# A minibinder against a DUF3806 domain-containing protein

The starting design is a helical minibinder of 63 residues that rests its first and fourth helices against a DUF3806 domain-containing protein from Bacteroidota. All structures and binding effects described here are computed, not measured.

Target sequence: MNSDQQKIKSLLTKLVEGQEFKIKPATKEQIDIFTQRAVDNNVDSKVIQQLVDLYEVADFFNYEIIIGFHHCDDLTIFEWWGDKELWLGQRDFNTLRWTNNKFCLGDASTISFSADYEFDTLIELIEGCIKDIDKANYLDQQTK

Starting binder: NELEKWIVEQLIQIARFMLGINAKEILDKASSADSDIEKIEILLSNEKVRKAFEKVVKRRFLN

On binder helix 1, I12, Q13 and R16 meet target W80, F17 lies among target residues including I65, F69 and H70, and E9 hydrogen-bonds to target T110. On helix 4, K55 and R59 form salt bridges with target E64 and D92, respectively. Side chains from both helices surround target F93.

Each variant is compared with the parent sequence, the best design so far, and only an improvement is carried forward. Substitutions always refer to the binder.

## S31D and S32K

The S31D and S32K changes seem to do nothing to predicted binding. Both lie on helix 2 and have no lasting contact with the target before or after, which probably explains why the new charges are tolerated.

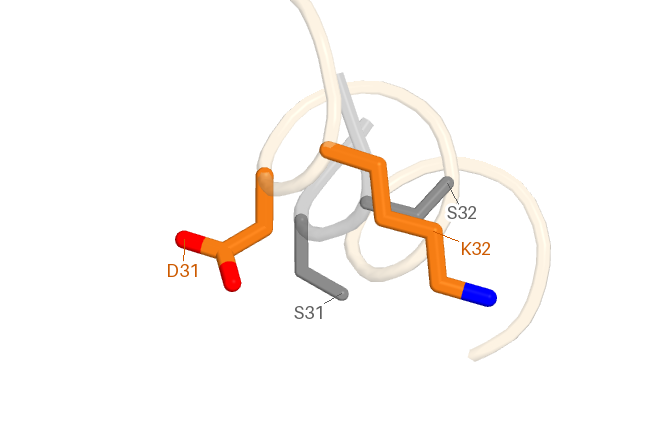
S31D and S32K, with old side chains gray and new ones orange; target residues, blue in close-ups, are too distant to appear here. In every panel, a dashed line is a polar contact in that particular model; a bond that most other predictions lack is treated as absent in the text.

## R16L and V56N

Introducing R16L and V56N is predicted to lower binding. In the parent sequence, R16 hydrogen-bonds to target T76 and lies against target W80 and W87, while V56 touches target D92 and F93. The variant cannot be placed reliably. Losing the hydrogen bond or bringing a polar amide beside the phenyl ring could each be responsible.

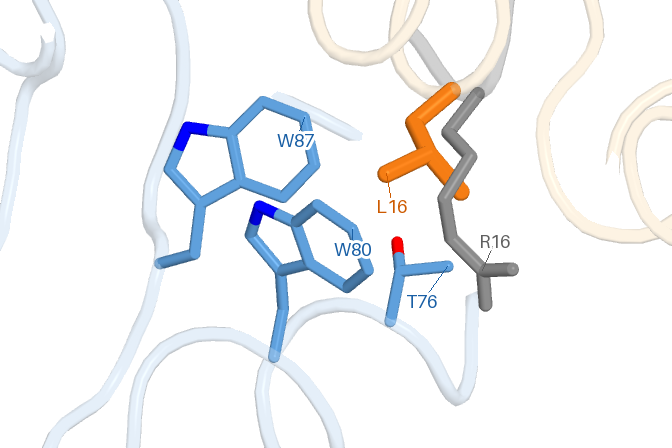
R16L beside target T76, W80 and W87.

## W6H and K55R

Here's what W6H and K55R do to this binder: they keep computed affinity about the same. Histidine gives up the tryptophan's contact with target F93, while arginine preserves the salt bridge to target E64. Binder M18 also gains contact with target I65, possibly compensating.

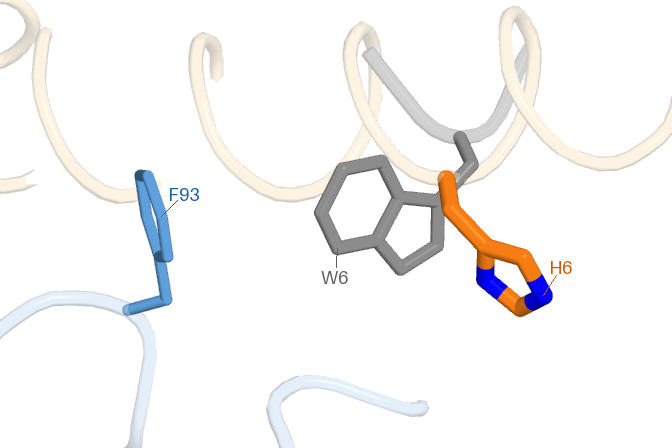
W6H beside target F93.

## E9V and V56R

Once E9V and V56R are introduced, the design is expected to become a weaker binder, and its position on the target is uncertain. Valine cannot supply glutamate's side-chain hydrogen bonding near target T110, and arginine may be too long for the space beside target D92 and F93. The two effects cannot be separated here.

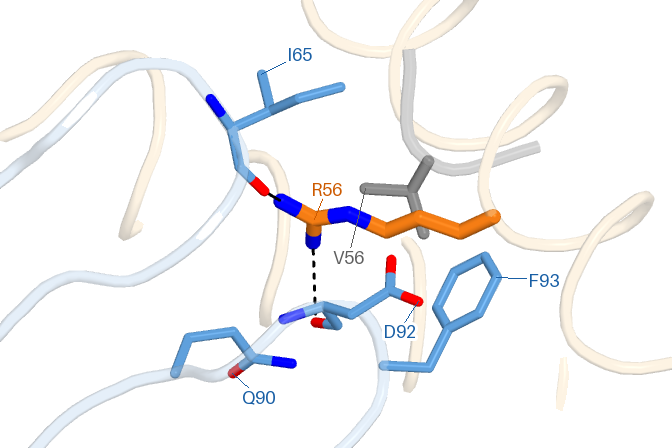
V56R beside target I65, Q90, D92 and F93.

## R16V and F61V

Consider R16V and F61V, which together leave predicted binding largely alone. V16 loses the hydrogen bond but still touches target T76, W80 and W87, and V61 no longer reaches target F93. A new hydrogen bond from binder Q13 to the backbone of target A108 may offset these losses.

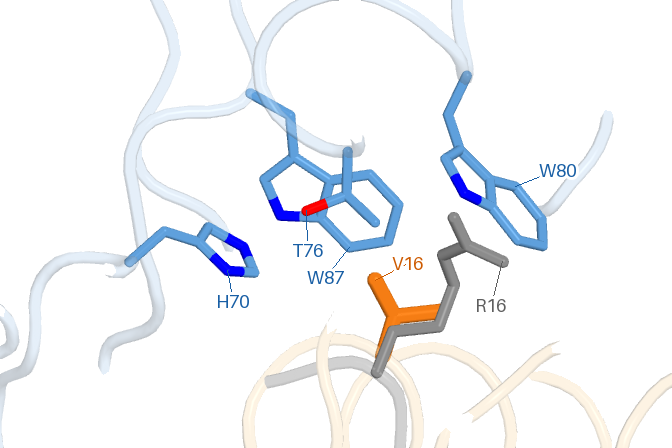
R16V beside target H70, T76, W80 and W87.

## V57L

The V57L variant is predicted to bind about as well as the parent sequence. Both side chains reach from helix 4 to target F93, so a slightly larger aliphatic group appears to offer nothing new.

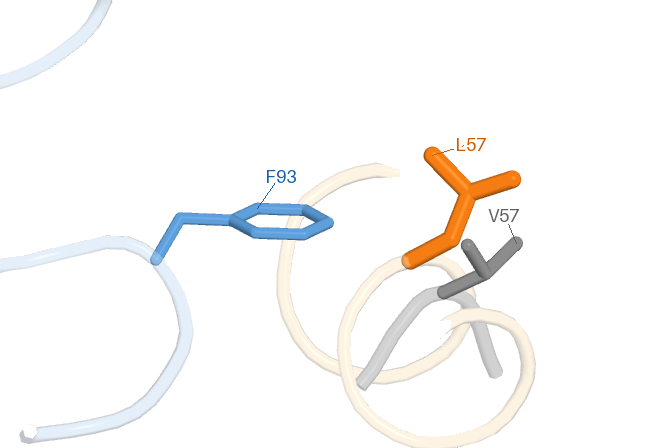
V57L beside target F93.

## A52L and R59G

The A52L and R59G changes seem to hurt predicted binding, leaving no dependable bound arrangement. A52 only grazes target I65, but R59 pairs with target D92, touches target I66 and hydrogen-bonds to the backbone of target E64. Glycine removes that side chain and tends to destabilize helices, a plausible cause, although leucine's bulk may contribute.

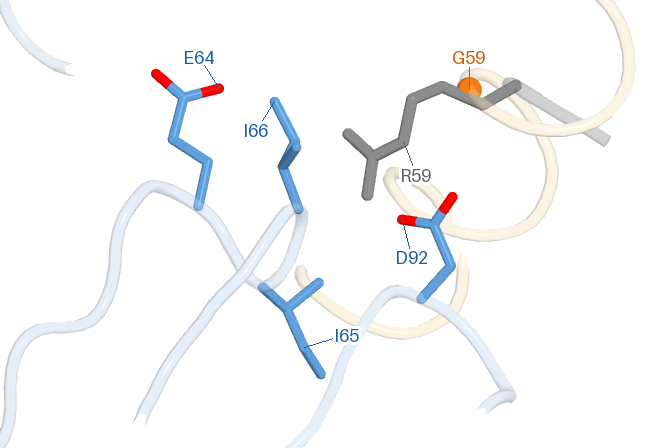
R59G, overlaid on the parent's pose, beside target E64, I65, I66 and D92.

## Q13M

Introducing Q13M is predicted to raise binding. Glutamine touches target W80 and W87; methionine keeps both and adds target W81, T95 and A108. A flexible, nonpolar thioether probably suits this tryptophan-lined pocket better than an amide, which is costly to take out of water. Q13M enters the parent sequence.

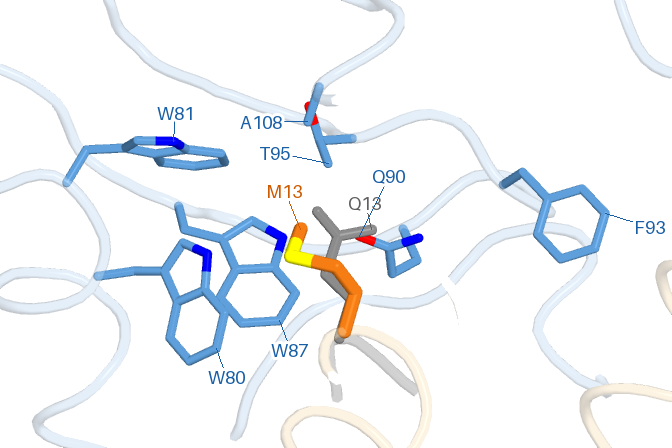
Q13M among target residues including W80, W81, W87, T95 and A108.

## R60F

Here's what R60F does: it leaves modelled affinity essentially unchanged. This helix 4 position trades arginine's contact with target D92 for phenylalanine's contact with target F93, apparently an even exchange.

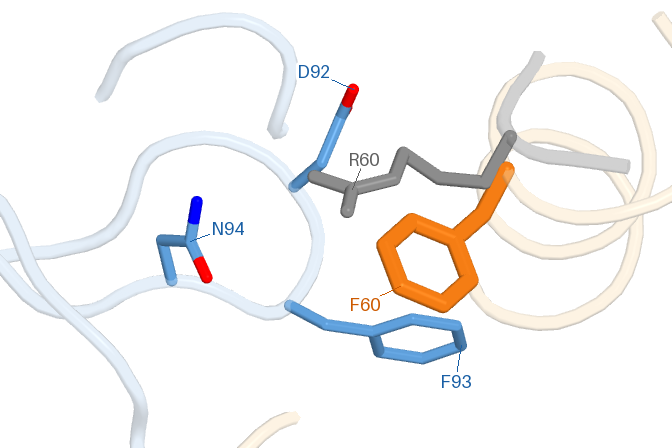
R60F beside target D92, F93 and N94.

## V56E

With V56E, the design becomes a far weaker binder in the prediction and has no well-defined placement. Valine sits against target D92 and F93, so glutamate would put a negative charge next to both a carboxylate and a nonpolar ring. Repulsion and the cost of burying charge are likely explanations. This single substitution shows that position 56 is sensitive in its own right.

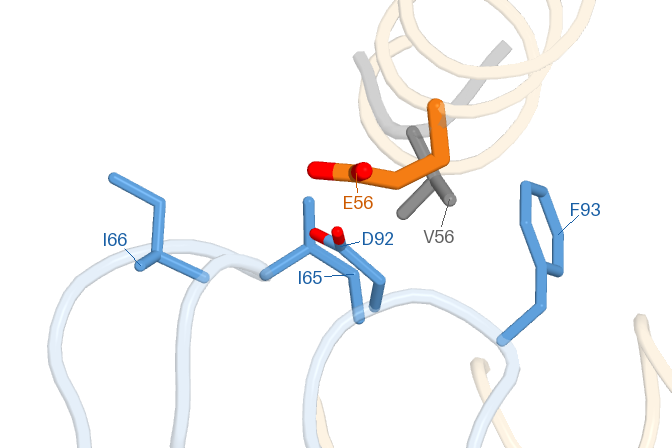
V56E beside target I65, I66, D92 and F93.

## Q10M and R59N

Consider Q10M and R59N, which greatly worsen predicted binding and leave the complex unresolved. In the parent sequence, Q10 touches target F93, and R59 engages target E64, I66 and D92 despite the nearby positive charge of target R91. Short, neutral asparagine cannot keep the salt bridge to D92. This echoes the variant containing R59G, though neither isolates position 59.

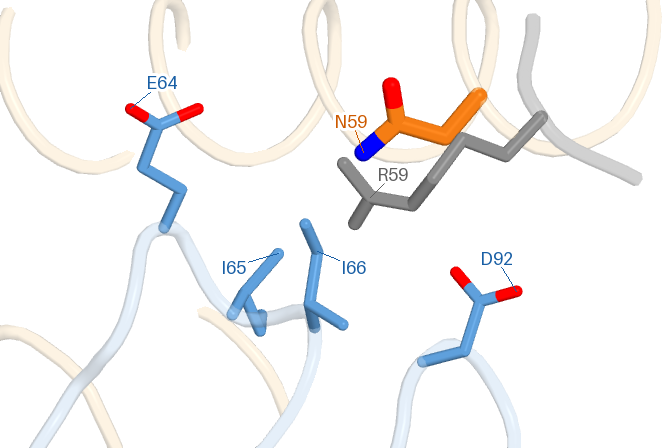
R59N beside target E64, I65, I66 and D92.

## E9Y and R16M

The variant with E9Y and R16M is expected to bind less tightly than the parent sequence. Where E9 now only brushes target S109 and T110, tyrosine contacts target W81, A108 and S109 and hydrogen-bonds to the A108 backbone. M16 retains arginine's packing but loses its salt bridge to target D74 and hydrogen bond to target T76. Elsewhere, binder V56 gains target I65 and binder I14 loses target F93. The polar losses may outweigh the added contacts.

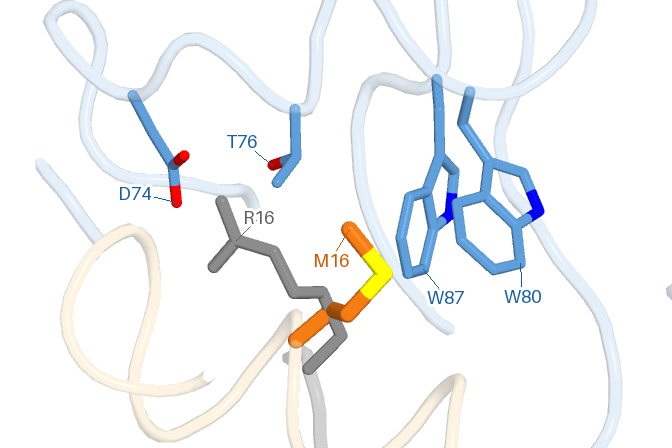
R16M beside target D74, T76, W80 and W87.

## M18W and V56A

The M18W and V56A changes seem to help predicted binding. On helix 1, M18 hardly reaches target N62, whereas tryptophan covers target N62, I65 and I67. Alanine keeps valine's contacts with target D92 and F93.

The wider interface adjusts too. Binder W6 gains a hydrogen bond to target D107 and contact with target F113, and binder E9 settles against target S109. Binder I14 loses target I65, and binder F17 loses target F60 and N62. The broad indole covering a nonpolar patch is an attractive explanation, but the smaller alanine may also let the helices seat differently. Both substitutions are carried forward.

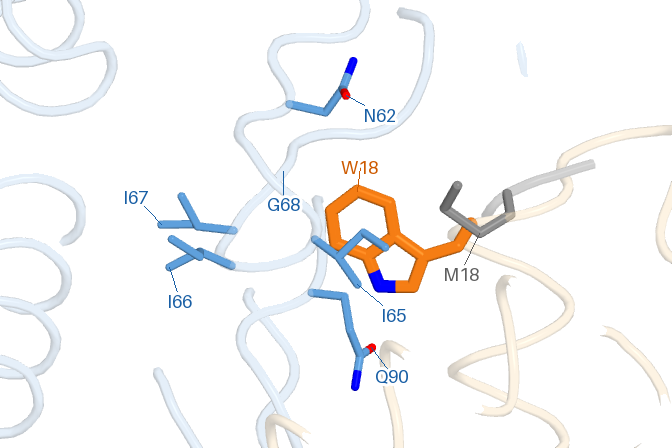
M18W beside target residues including N62, I65 and I67.

## R16W

Introducing R16W is predicted to lower binding sharply. Tryptophan still meets target W80 and W87 but loses the salt bridge to target D74 and hydrogen bond to target T76. Binder M13 also loses target W87, and binder Q10 loses a hydrogen bond to the target F93 backbone. New salt bridges from binder R60 to target D92 and D132, close to the like-charged target R91, do not compensate.

Since valine was tolerated here in an earlier pair, lost polar contacts may be only part of the cause. The bulky ring probably disturbs its neighbours as well.

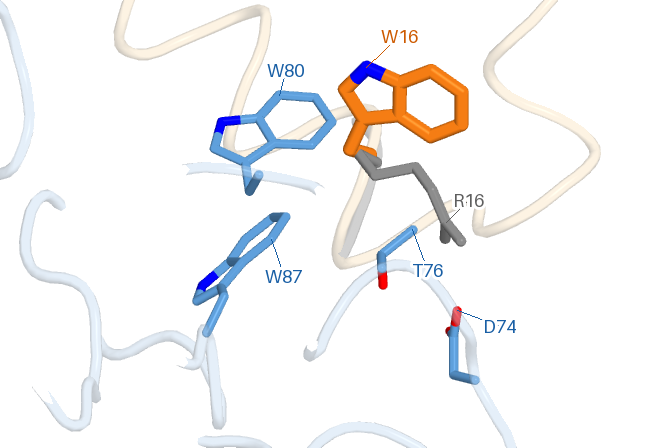
R16W beside target D74, T76, W80 and W87.

## E9I and N63S

Here's what E9I and N63S do: they greatly reduce computed affinity. E9 hydrogen-bonds to both the side chain and backbone of target T110, whereas isoleucine merely grazes target A108. Binder E2, W6 and Q10 also lose interactions with target I111, F113 and the F93 backbone, respectively. Terminal position 63 scarcely meets the target with either residue, making E9I the likelier cause.

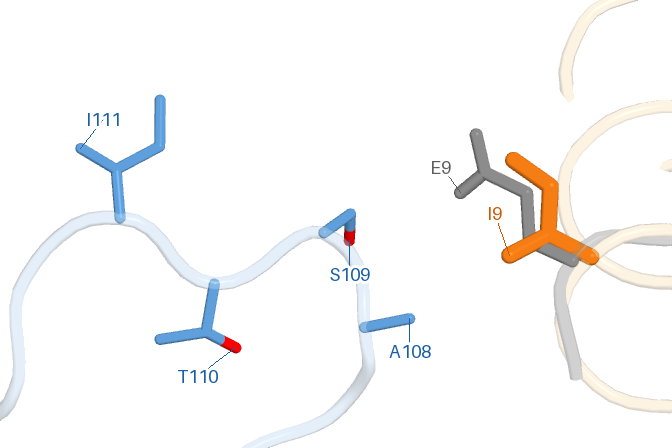
E9I beside target A108, S109, T110 and I111.

## E9D and F53V

Once E9D and F53V are introduced, the design is modelled as a much weaker binder, with no trustworthy placement. Aspartate keeps the charge but may be too short to reach target T110, while valine removes an aromatic partner of target F93 on helix 4. Either or both could matter.

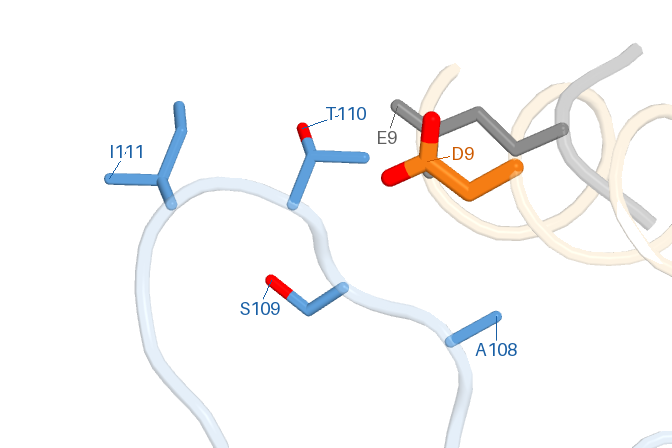
E9D beside target A108, S109, T110 and I111.

## R60F in the current parent sequence

Consider R60F again, now alongside W18 and A56, where it leaves predicted binding about the same. Arginine and phenylalanine both touch target F93, while binder M13 loses contact with target W80. An aromatic ring at position 60 brings no evident advantage in either background.

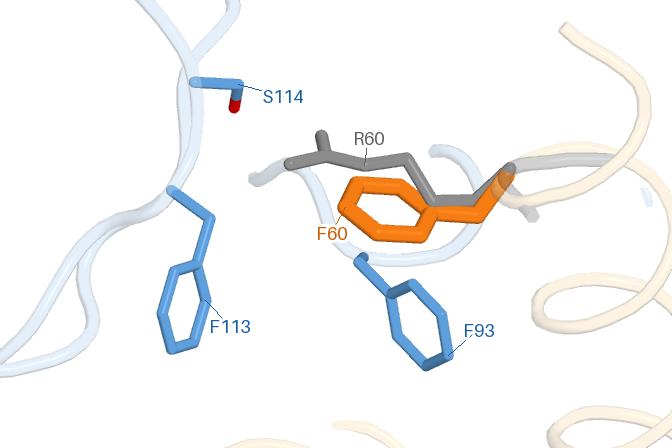
R60F beside target F93, F113 and S114.

## W18V and A56K

The variant with W18V and A56K is expected to bind far less tightly than the parent sequence, and no convincing complex emerges. Valine is probably too small to span target N62, I65 and I67. Lysine might seem a good partner for target D92, but its length and charge may fit poorly against target F93.

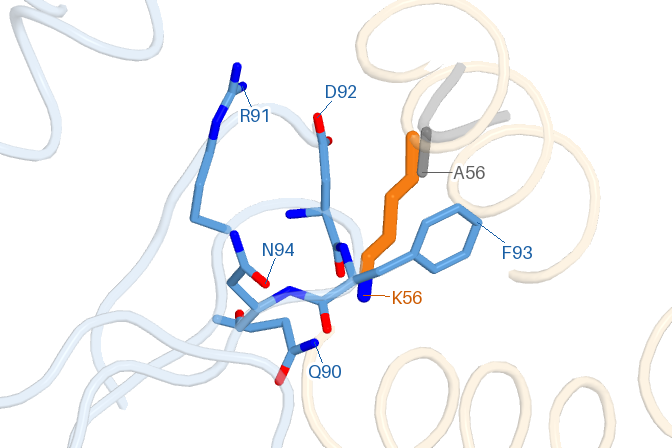
A56K, overlaid on the parent's pose, beside target Q90, R91, D92, F93 and N94.

## K5G and V57W

The K5G and V57W changes seem to help predicted binding. Glycine removes a marginal contact between helix 1 and target I111. Tryptophan, like valine, touches target F93, and its larger aromatic face may cover that ring better. The contacts alone do not explain the gain or assign it to one substitution. Both are kept.

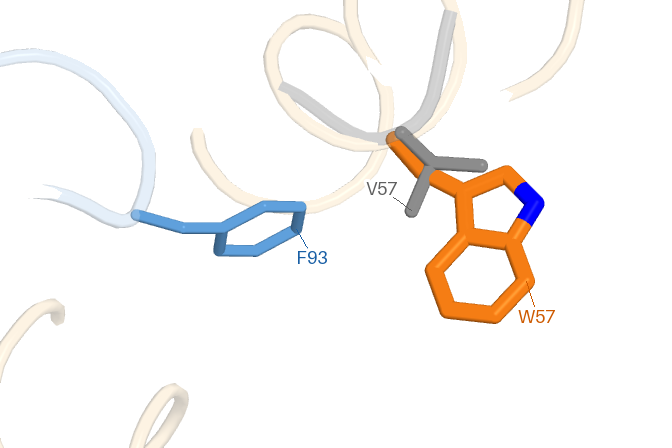
V57W beside target F93.

## The design with K5G, Q13M, M18W, V56A and V57W

The best design carries these five substitutions. It is predicted to bind far better than the starting design, and its interface is modelled with confidence.

Final binder: NELEGWIVEQLIMIARFWLGINAKEILDKASSADSDIEKIEILLSNEKVRKAFEKAWKRRFLN

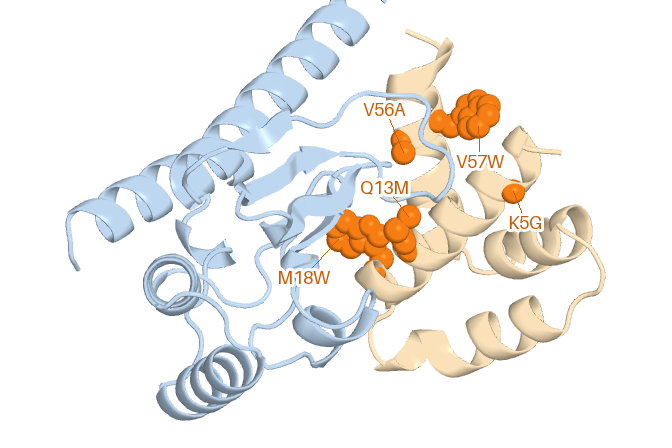
The final complex, with the target pale blue, the binder pale orange and side chains that differ from the start as orange spheres.

## What this target wants from a binder

On helix 1, the predictions favor nonpolar side chains matched to each surface: methionine at 13 against target W80, W81 and W87, the original phenylalanine at 17 beside target F69 and H70, and tryptophan at 18 over target I65 and I67. They also favor enclosing target F93 between the two helices, with aromatic residues at 53 and 57 and a small nonpolar residue at 56. The support for W18, F53, A56 and W57 comes from paired substitutions.

Around this core, the predictions favor keeping long polar side chains: glutamate at 9 for target T110, arginine at 16 for target D74 and T76, and arginine at 59 for target D92. Binder positions 31, 32 and 60 appear more forgiving. The changes to avoid, by these predictions, are glutamate at 56 and tryptophan at 16, and probably also other polar or charged residues at 56 and the removal of E9 or R59.